# Nanobody mutations against a Bacillota acyl-ACP thioesterase

Target, an acyl-ACP thioesterase from Bacillota (possibly one domain of it): MSIWYEEKFLVDYRAVDPFGFCRASALLGYLQEAAIHAAEQIGTGREELIEEYHAIWLLARMWYQLKEPIRRDDEITVRTWHRGGRGATMYRDYDIIRDGEVIGEGVSAWVLVDYETRMLKRLSLVSQFLNTDGGEMCKKIALQKLRMPEGLPEAEVRRMGYSEADINGHINNAKYADIACNAIQLERAGRGKFLASLQIGYLAETRPGDVLHLYAGERDGQYFVYGQDQSGQKHFDAVLTLQSRKSWPMGGSFTR

Starting nanobody, numbered sequentially along the chain: QVQLVESGGGLVQAGGSLRLSCAASGSISRIYISGWYRQAPGKERELVAAIFSKGSTQYADSVKGRFTISRDNAKNTVYLQMNSLKPEDTAVYYCNFWMRVREDKKPKPKNYWGKGTPVTVSS

The predicted pose of the binder on its target:
């Protein structure tokens, strides 16, 4: 028995970067909104979990890749499903669809925690809600924790502020993508490349007023970023990959 | 107690239409998912169409463009409009609700299944 959820998003003017490409933070926002609504529709939404189980979902890791950039005024469909409730981690899969074609995909990893204490809860508490999964659509991609290379130089020291925080009083998970893109100076990539893939691990909550030291570097064609507070606690890590646009038809190409 | 009343099945010629309905009654507190499954002889039960509490829909590939799921929230009723019917659509059709009822002190959602409605499409 296979069930999925779909939601459409218009990529508007505020969702694009200086090159006219959908920002990583915007795309992650669309994926997370679809995941939230999908969970609500099967009875594992925030209200139901708090009321019935004193629990919430926490996002632990997020990954996506794109075959093509997403542009302003594109309408994308996010199709999402979960892999079931076995083990300690609930995995959720995503297809990113434009004009009836899958142009990207993603995976997220979620854990169930106590609403007040944040102690880990067993997925068996909600296993009956997780029996209806993606079935044969379930992806085989293992979303493993990242390993950062040694010796990454400090790229930025950033004080977190009002604009990064959300209704939970902490830095919104999607905002870490902006922080990572800034740390690798993505604005210098030019129109000839786009952000083709991103993985973020969410390791500790960050509050307005916190200062993160950002370490970033390139190794073997990948960009690595992590943010660390003054106590040495890592708050997030990320791996980003750029892809050349010259793999597309050149006719009618946009000029700078 | 929850009761599911299915109607609308029967015999129809290929190219014809049927409308299935399923009304859920009882002390229902919240419906999360409602929909239709079918089972042909010797086959496993398969999803045909589902409608979620917020109105999004899902269809099996074999029925897309021909079948339409809808609901009436006031009547706790789900409908399946089946157009352009083919002999391959011949099956027993079951309505399904993923929902909570008020009979329990702390209700949790359960699957509720209809008894099944035979649909036969002749060539």
């Amino acid at each position: 028995m296979s069930i999925w959820y779909e939601e459409k998003f218009l990529v508007d003017y505020r969702a694009v970067d200086p090159f006219g490409f959908c920002r990583a933070s915007a795309l992650l926002g669309y994926l997370q909104e679809a995941a939230i609504h999908a969970a609500e529709q099967i009875g594992t939404g925030r209200e139901e979990l708090i009321e019935e189980y004193h629990a919430i979902w926490l996002l632990a890791r997020m990954w996506y890749q794109l075959k093509e950039p997403i542009r302003r005024d594109d309408e994308i469909t996010v199709r999402t499903w979960h892999r079931g409730g076995r083990g300690a981690t609930m995995y959720r899969d995503y297809d990113i669809i434009r004009d009836g074609e899958v142009i990207g995909e993603g995976v997220s990893a979620w854990v169930l925690v106590d609403y007040e204490t944040r102690m880990l809860k067993r997925l068996s508490l909600v296993s009956q809600f997780l029996n209806t999964d993606g079935g044969e659509m379930c992806k085989k991609i293992a979303l493993q924790k990242l390993r950062m290379p040694e010796g990454l130089p400090e790229a930025e020291v950033r004080r977190m502020g009002y604009s990064e925080a959300d209704i939970n009083g902490h830095i919104n998970n999607a905002k870490y993508a902006d922080i990572a893109c800034n740390a690798i100076q993505l604005e210098r990539a030019g129109r000839g490349k786009f952000l083709a893939s991103l993985q973020i691990g969410y390791l500790a909550e960050t509050r307005p007023g916190d200062v993160l030291h950002l370490y970033a570097g390139e190794r073997d064609g990948q960009y690595f970023v992590y943010g660390q507070d003054q106590s040495g606690q890592k708050h997030f890590d990320a791996v980003l990959t750029l892809q050349s646009r010259k793999s597309w038809p050149m006719g009618g190409s946009f000029t700078r | 107690q929850v009761q599911l009343v299915e109607s609308g099945g029967g015999l129809v010629q290929a190219g014809g239409s049927l409308r299935l309905s399923c009304a859920a009654s009882g002390s229902i507190s919240r419906i999360y998912i409602s929909g239709w499954y079918r089972q042909a002889p010797g086959k496993e039960r398969e999803l045909v169409a589902a409608i979620f509490s917020k109105g999004s829909t899902q269809y099996a590939d074999s029925v897309k463009g021909r079948f339409t799921i809808s609901r009436d929230n006031a009547k706790n009723t789900v409908y399946l409009q089946m157009n352009s019917l083919k002999p391959e659509d011949t099956a027993v059709y079951y309505c399904n609700f993923w929902m909570r009822v008020r009979e329990d002190k702390k209700p949790k959602p359960k699957n509720y299944w209809g008894k099944g409605t035979p649909v036969t499409v002749s060539s």

All structures and binding effects here are computed predictions, not measurements.

## Trial 1: R30V+P107K

The R30V+P107K variant is predicted to engage the target about as strongly as the starting nanobody, which remains the working design, the best so far. CDR1 loses a positive charge, while CDR3 gains one in place of a rigid proline. Neither nanobody settles into a reliable pose, so no contacts can be assigned.

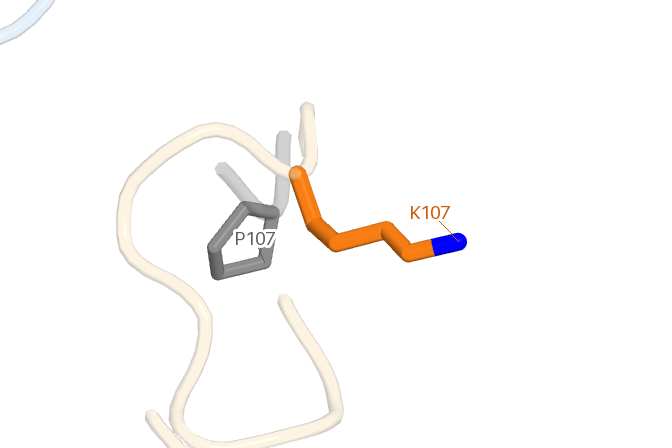
P107K, with old side chains gray, new ones orange and target residues blue in all close-ups, though none of the target is near enough to appear here. Dashes in these pictures mark polar contacts in a single prediction; the text counts only contacts that most of the models share.

## Trial 2: Y32N+I33L

With Y32N+I33L, the nanobody is expected to associate less readily than the working design. In CDR1, an aromatic ring gives way to a small amide, and its neighbor changes branching. The pose remains uncertain, leaving the decline unexplained.

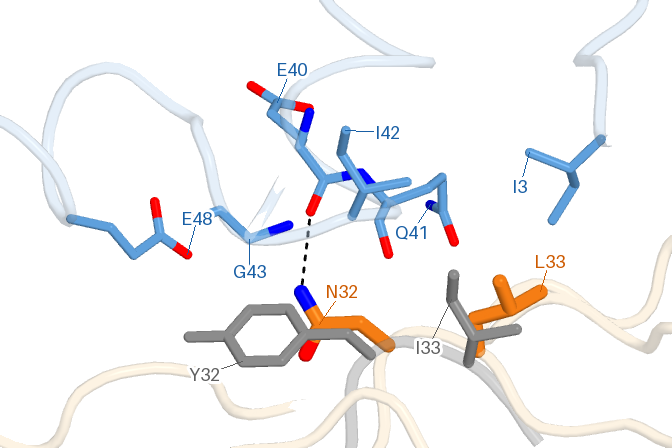
Y32N+I33L beside target I3, E40 to G43 and E48.

## Trial 3: Y32W+F52P+Y59N

The Y32W+F52P+Y59N variant's modelled grip is looser than the working design's. CDR1 gets a larger ring and CDR2 loses two aromatics. Proline could distort the CDR2 backbone, but there is no dependable pose to check this against.

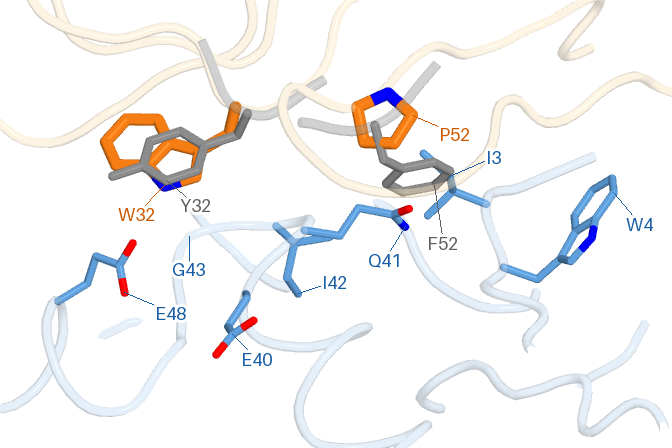
Y32W+F52P with target I3, W4, E40 to G43 and E48.

## Trial 4: Y32R+S56E+P107R

For Y32R+S56E+P107R, the predicted binding outlook is negative. Each CDR gains a charge, and the nanobody still finds no clear placement. All variants replacing binder Y32 so far have fared worse, though each carries other mutations.

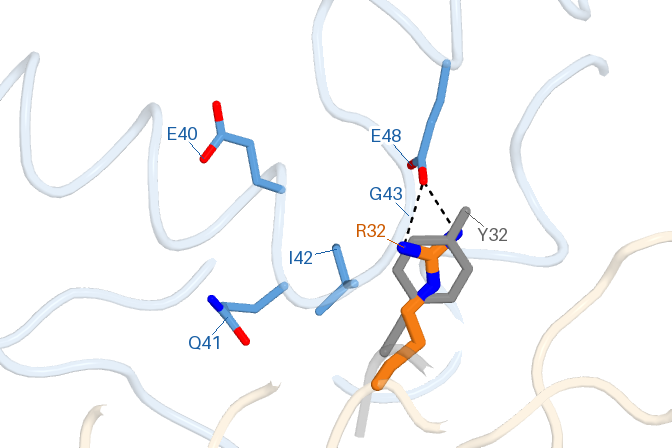
Y32R near target E40 to G43 and E48.

## Trial 5: I33E+S56T

The I33E+S56T variant is computed to engage the target less strongly than the working design. An acid replaces a hydrophobic CDR1 side chain, and CDR2 gains a methyl group. The binding mode is too uncertain to show which matters.

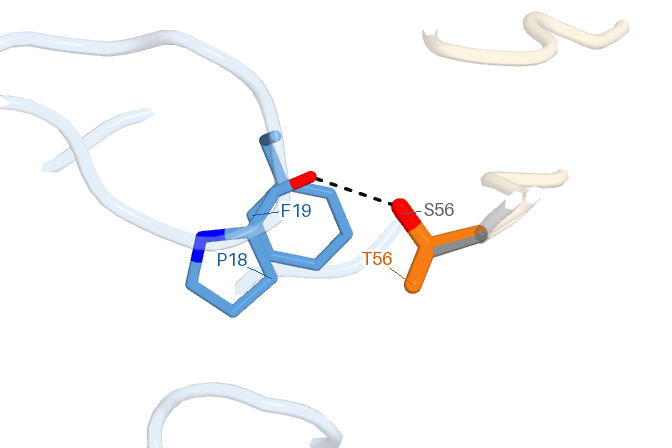
S56T near target P18 and F19, with the old binder laid onto the new pose.

## Trial 6: I33T+S56T

I33T+S56T gives a nanobody predicted to associate less readily, so the starting sequence stays the working design. Threonine keeps isoleucine's branching but is smaller and more polar. Binder position 33 may prefer a hydrophobic residue, but the pose is unresolved and S56T, shared with trial 5, could equally be responsible.

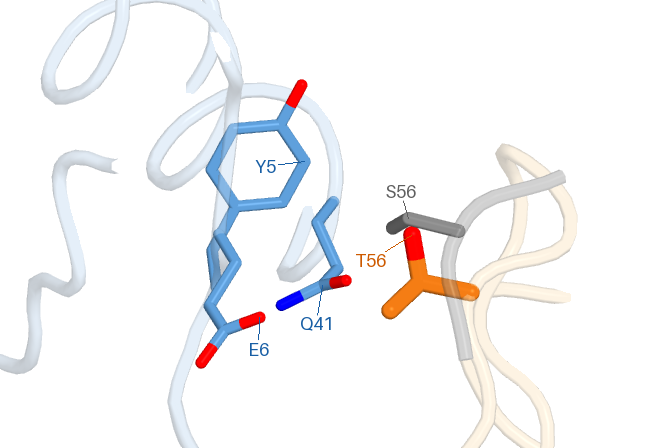
S56T alongside target Y5, E6 and Q41.

## Trial 7: W98I+P109L

With W98I+P109L, the predicted grip is far tighter than before, and this variant becomes the working design. A defined pose now emerges. In CDR3, the new I98 lightly brushes target I42, N131 and T132, while L109 rests against target G43 and Q128.

Removing a bulky tryptophan may let the loop approach, and replacing proline frees the backbone while adding a longer nonpolar side chain. Target G43, having no side chain, plausibly leaves room for that leucine. The two contributions cannot be separated.

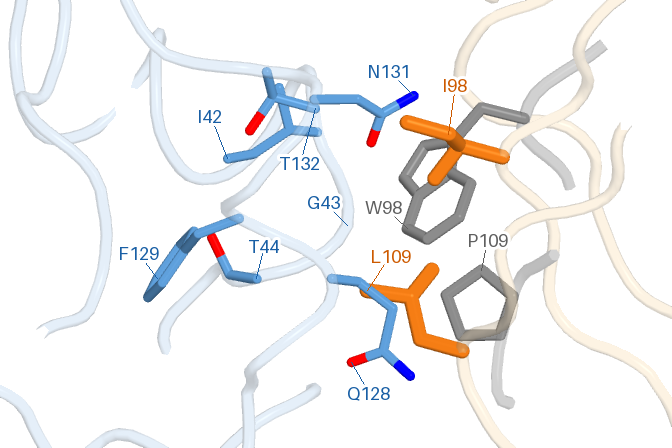
W98I+P109L among target I42, G43, T44, Q128, F129, N131 and T132.

## Trial 8: S53L+Q58N+K110R

The computed binding outlook for S53L+Q58N+K110R is strongly negative, and the working design stands. In CDR2, binder Q58 lies against target W4 and hydrogen-bonds to the backbone of target S2 and W4. The shorter N58 keeps only the W4 interactions. Binder L53 makes a backbone hydrogen bond to target Q41, where serine had no stable contact, and CDR3 position 110 stays unengaged.

The pose shifts, and binder N111 loses its hydrogen bond to target N131. Contacts also form with target I3, Q41 and E52, so the losses do not readily explain so large a drop.

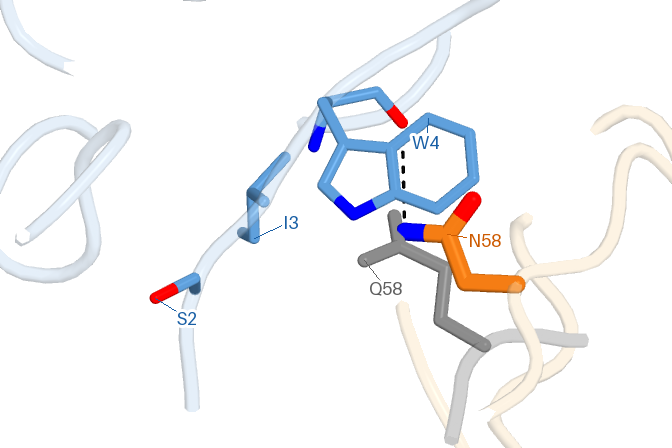
Q58N against target S2, I3 and W4.

## Trial 9: Q58N+K110R

The Q58N+K110R variant is predicted to engage the target far less strongly than the working design. With binder S53 retained, no reliable pose is found, so the drop does not require S53L. Binder K110 has no lasting target contact to lose, which casts suspicion on shortening Q58.

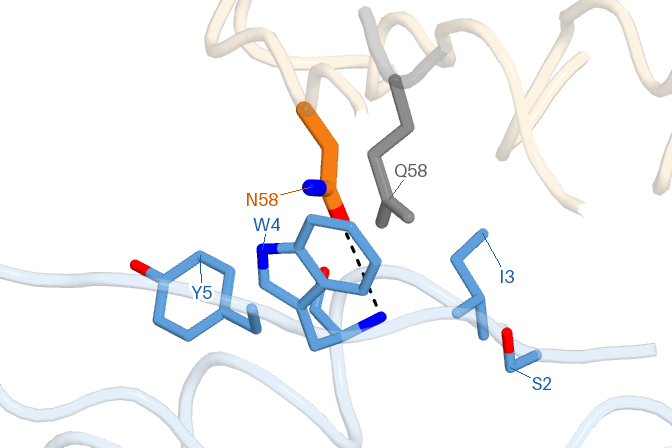
Q58N with target S2, I3, W4 and Y5.

## Trial 10: S53L+Q58N

The S53L+Q58N nanobody is expected to associate far less readily, again without a trustworthy pose. Q58N is the mutation common to trials 8 to 10, suggesting that this working design benefits from glutamine's reach to the target's N-terminal backbone. It is never tested alone, however, and none of these variants is kept.

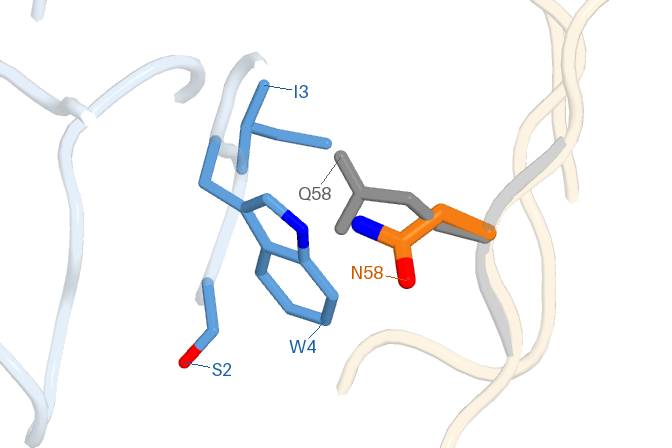
Q58N near target S2, I3 and W4, with the variant laid onto the earlier design's pose.

## Trial 11: I33V+S53I+K110Y

The modelled grip of I33V+S53I+K110Y is about as tight as before, so the working design is unchanged. Binder V33 keeps isoleucine's contact with target I42 and adds target I3. Binder I53 now leans on target Q41, while Y110 stays unengaged.

In a shifted pose, the hydrogen bonds from binder Q58 to target S2 and binder N111 to target N131 disappear. Binder Y37 bonds to the target S2 backbone instead, and binder L47 and F52 meet target W4 and I42, respectively. Gains and losses appear to balance.

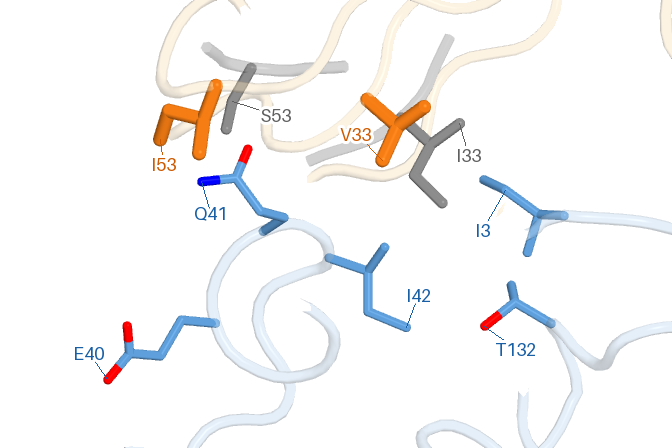
I33V+S53I beside target I3, E40, Q41, I42 and T132.

## Trial 12: F52L+K54N+Q58N

For F52L+K54N+Q58N, the predicted binding outlook is strongly positive, making this the new working design. All three mutations lie in CDR2. Binder L52 retains phenylalanine's contacts with target I3 and Q41 and also reaches target Y5. Where lysine had no stable partner, binder N54 sits against target Q41 and hydrogen-bonds to it through its own backbone. Binder N58 gives up the bond to target S2, keeps the W4 interactions and adds contact with target I3.

Binder I33 and A50 also close around target I3, and binder S53 bonds to the target Q41 backbone, although binder N111 loses its bond to target N131. Smaller side chains may let CDR2 sit closer to the target. No single mutation can take the credit, and the effect of Q58N evidently depends on its neighbors.

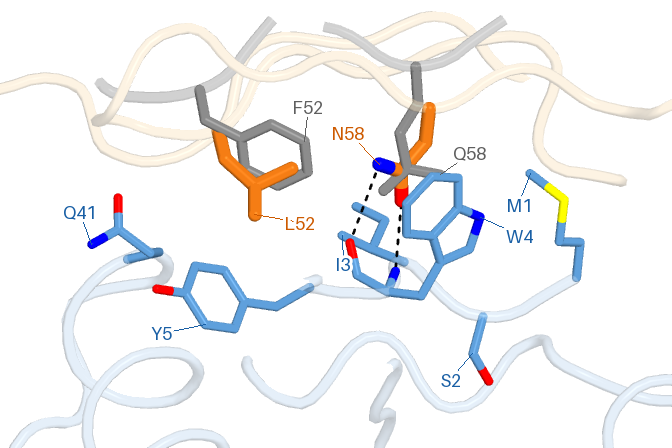
Q58N+F52L against target M1 to Y5 and Q41.

## Trial 13: I33L+L52Q+N111F

The I33L+L52Q+N111F variant is computed to engage the target far less strongly and is set aside. Binder L33 still touches target I3 and I42. The polar Q52 keeps target Q41 and bonds to the target W4 backbone, but abandons leucine's contacts with target I3 and Y5. In CDR3, binder N111 bonds to the target Q128 backbone and touches target F129, whereas F111 lies against target M1, N131 and T132.

The pose moves, separating binder A50 from target I3 and binder I98 from target F129. Disturbing both hydrophobic patches probably outweighs the new contacts.

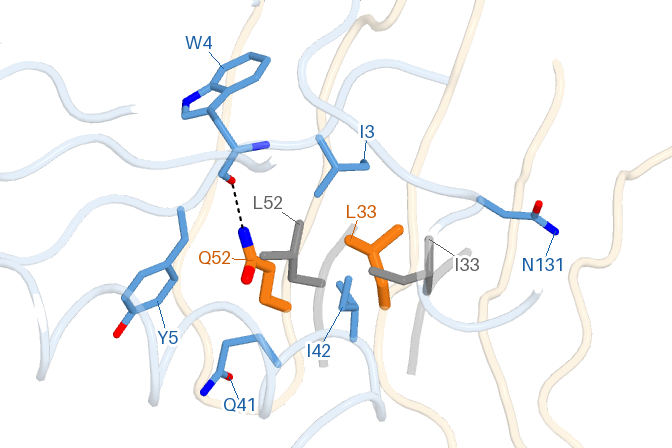
L52Q+I33L with target I3, W4, Y5, Q41, I42 and N131.

## Trial 14: Y32F+T57E

With Y32F+T57E, the nanobody is predicted to associate less readily, and the working design stays. Without the hydroxyl, binder F32 keeps target I42 and G43 but trades target Q41 for E48. In CDR2, E57 loses threonine's glancing contact with target W4.

Despite some gains elsewhere, binder L52 leaves target I3, and binder R100 loses both its bond to the target G43 backbone and its contact with target E48. These indirect losses may account for the decline.

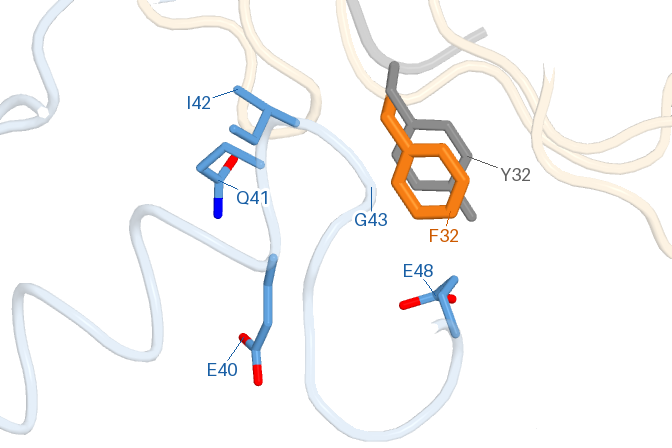
Y32F beside target E40 to G43 and E48.

## Trial 15: Y32F+S53L

The Y32F+S53L variant's expected grip is no tighter or looser than before, and it is not carried forward. Here binder F32 matches tyrosine's contacts with target Q41, I42 and G43. The hydroxyl thus seems dispensable, which points tentatively to T57E in trial 14. Binder L53 swaps serine's hydrogen bonds to target Q41 for nonpolar contact with the same residue, apparently an even exchange.

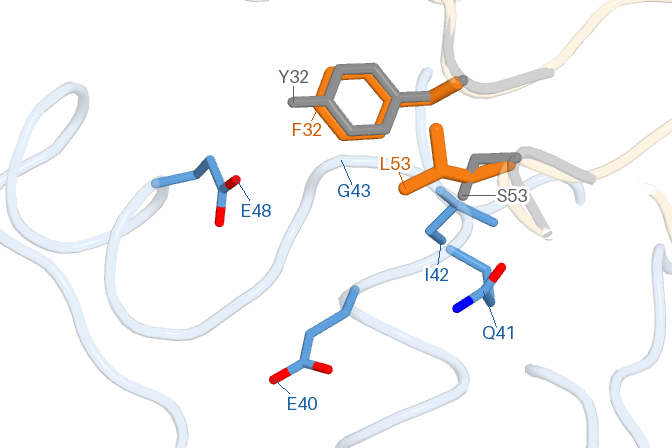
Y32F+S53L near target E40 to G43 and E48.

## Trial 16: Y59F+L109I+N111Y

The modelled binding outlook for Y59F+L109I+N111Y is strongly negative, so the working design is retained. The faint contact at binder position 59 moves from target M1 to W4. Binder I109 keeps target G43 and F129, and adds target E48 and E52, including a backbone hydrogen bond to E52. Binder Y111 touches target Q128 and T132 but lacks asparagine's bond to the Q128 backbone and its contact with target F129.

Binder R30 and Y32 gain interactions with target E48, while binder L47 leaves target M1, and binder A50 and L52 leave target I3. As in trial 13, an aromatic at binder position 111 accompanies looser contact with the target's N-terminus, perhaps because its bulk displaces the nanobody.

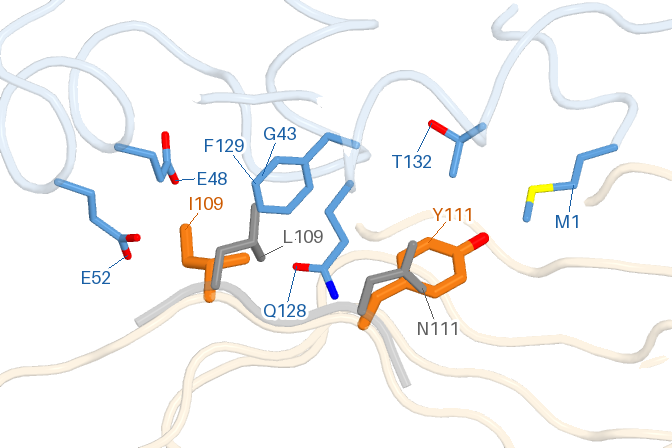
L109I+N111Y among target M1, G43, E48, E52, Q128, F129 and T132.

## Trial 17: A50S+L52F+K110V

The A50S+L52F+K110V variant is predicted to engage the target far less strongly and is not kept. In CDR2, the more polar S50 loses alanine's contact with target I3, while F52 reaches the same partners as leucine. Binder V110 loses lysine's slight touch on target F129.

The pose shifts, parting binder I33 from target I42 and binder L47 from target M1, and breaking the bond from binder S53 to the target Q41 backbone. A hydroxyl and a larger ring may fit poorly around target I3. A new salt bridge between binder R30 and target E48 does not appear to compensate.

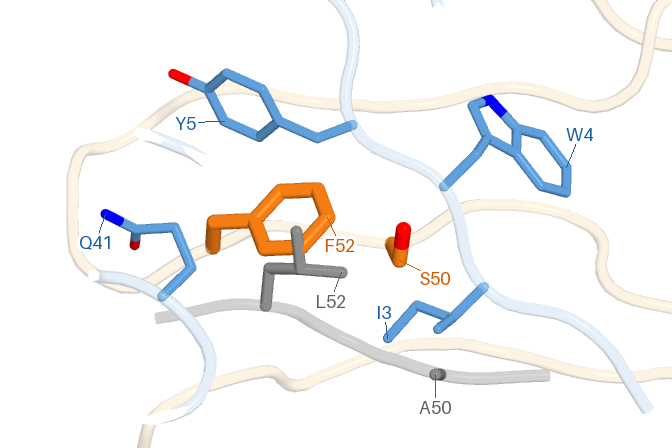
L52F+A50S against target I3, W4, Y5 and Q41.

## The design as a whole

The best design comes from trial 12 and carries F52L+K54N+Q58N+W98I+P109L. It is predicted to bind far better than the starting nanobody, with a confidently modelled interface.

Final sequence: QVQLVESGGGLVQAGGSLRLSCAASGSISRIYISGWYRQAPGKERELVAAILSNGSTNYADSVKGRFTISRDNAKNTVYLQMNSLKPEDTAVYYCNFIMRVREDKKPKLKNYWGKGTPVTVSS

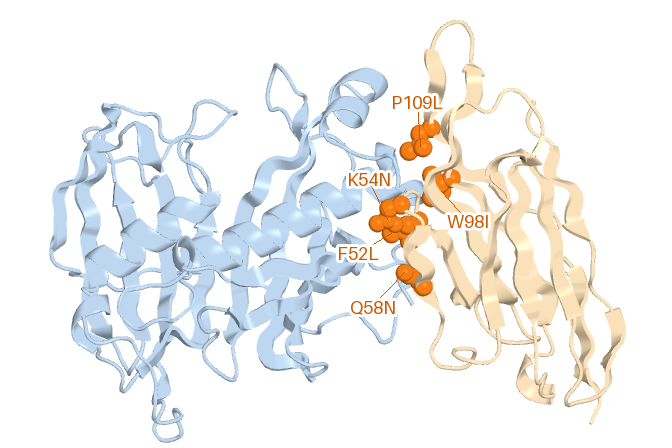
The whole final complex, with the target pale blue, the binder pale orange and side chains that differ from the start as orange spheres.

## What the target asks of a binder

The predictions favor a compact hydrophobic surface around target I3, built from binder I33, A50, L52 and framework L47. Alongside L52 and N54, binder N58 suits the adjacent target W4 and its exposed backbone. At the target's Q41 to G43 stretch, they favor an aromatic at binder position 32, either tyrosine or phenylalanine, and asparagine at 54. Position 53 accepts serine or an aliphatic side chain.

In CDR3, the favored arrangement has aliphatic I98 and L109 and the small amide N111 against target F129, with N111 bonding to the target Q128 backbone. Binder R100 bonds to the target G43 backbone and forms a salt bridge with target E52, though it is never varied.

Since every trial combines mutations, the cautions are inferences. The predictions disfavor polar replacements at binder positions 33, 50 and 52, aromatics at 111, glutamate at 57, and Q58N without its CDR2 partners. They also argue against gaining contacts with target E48 at the cost of the close fit around the target's N-terminus.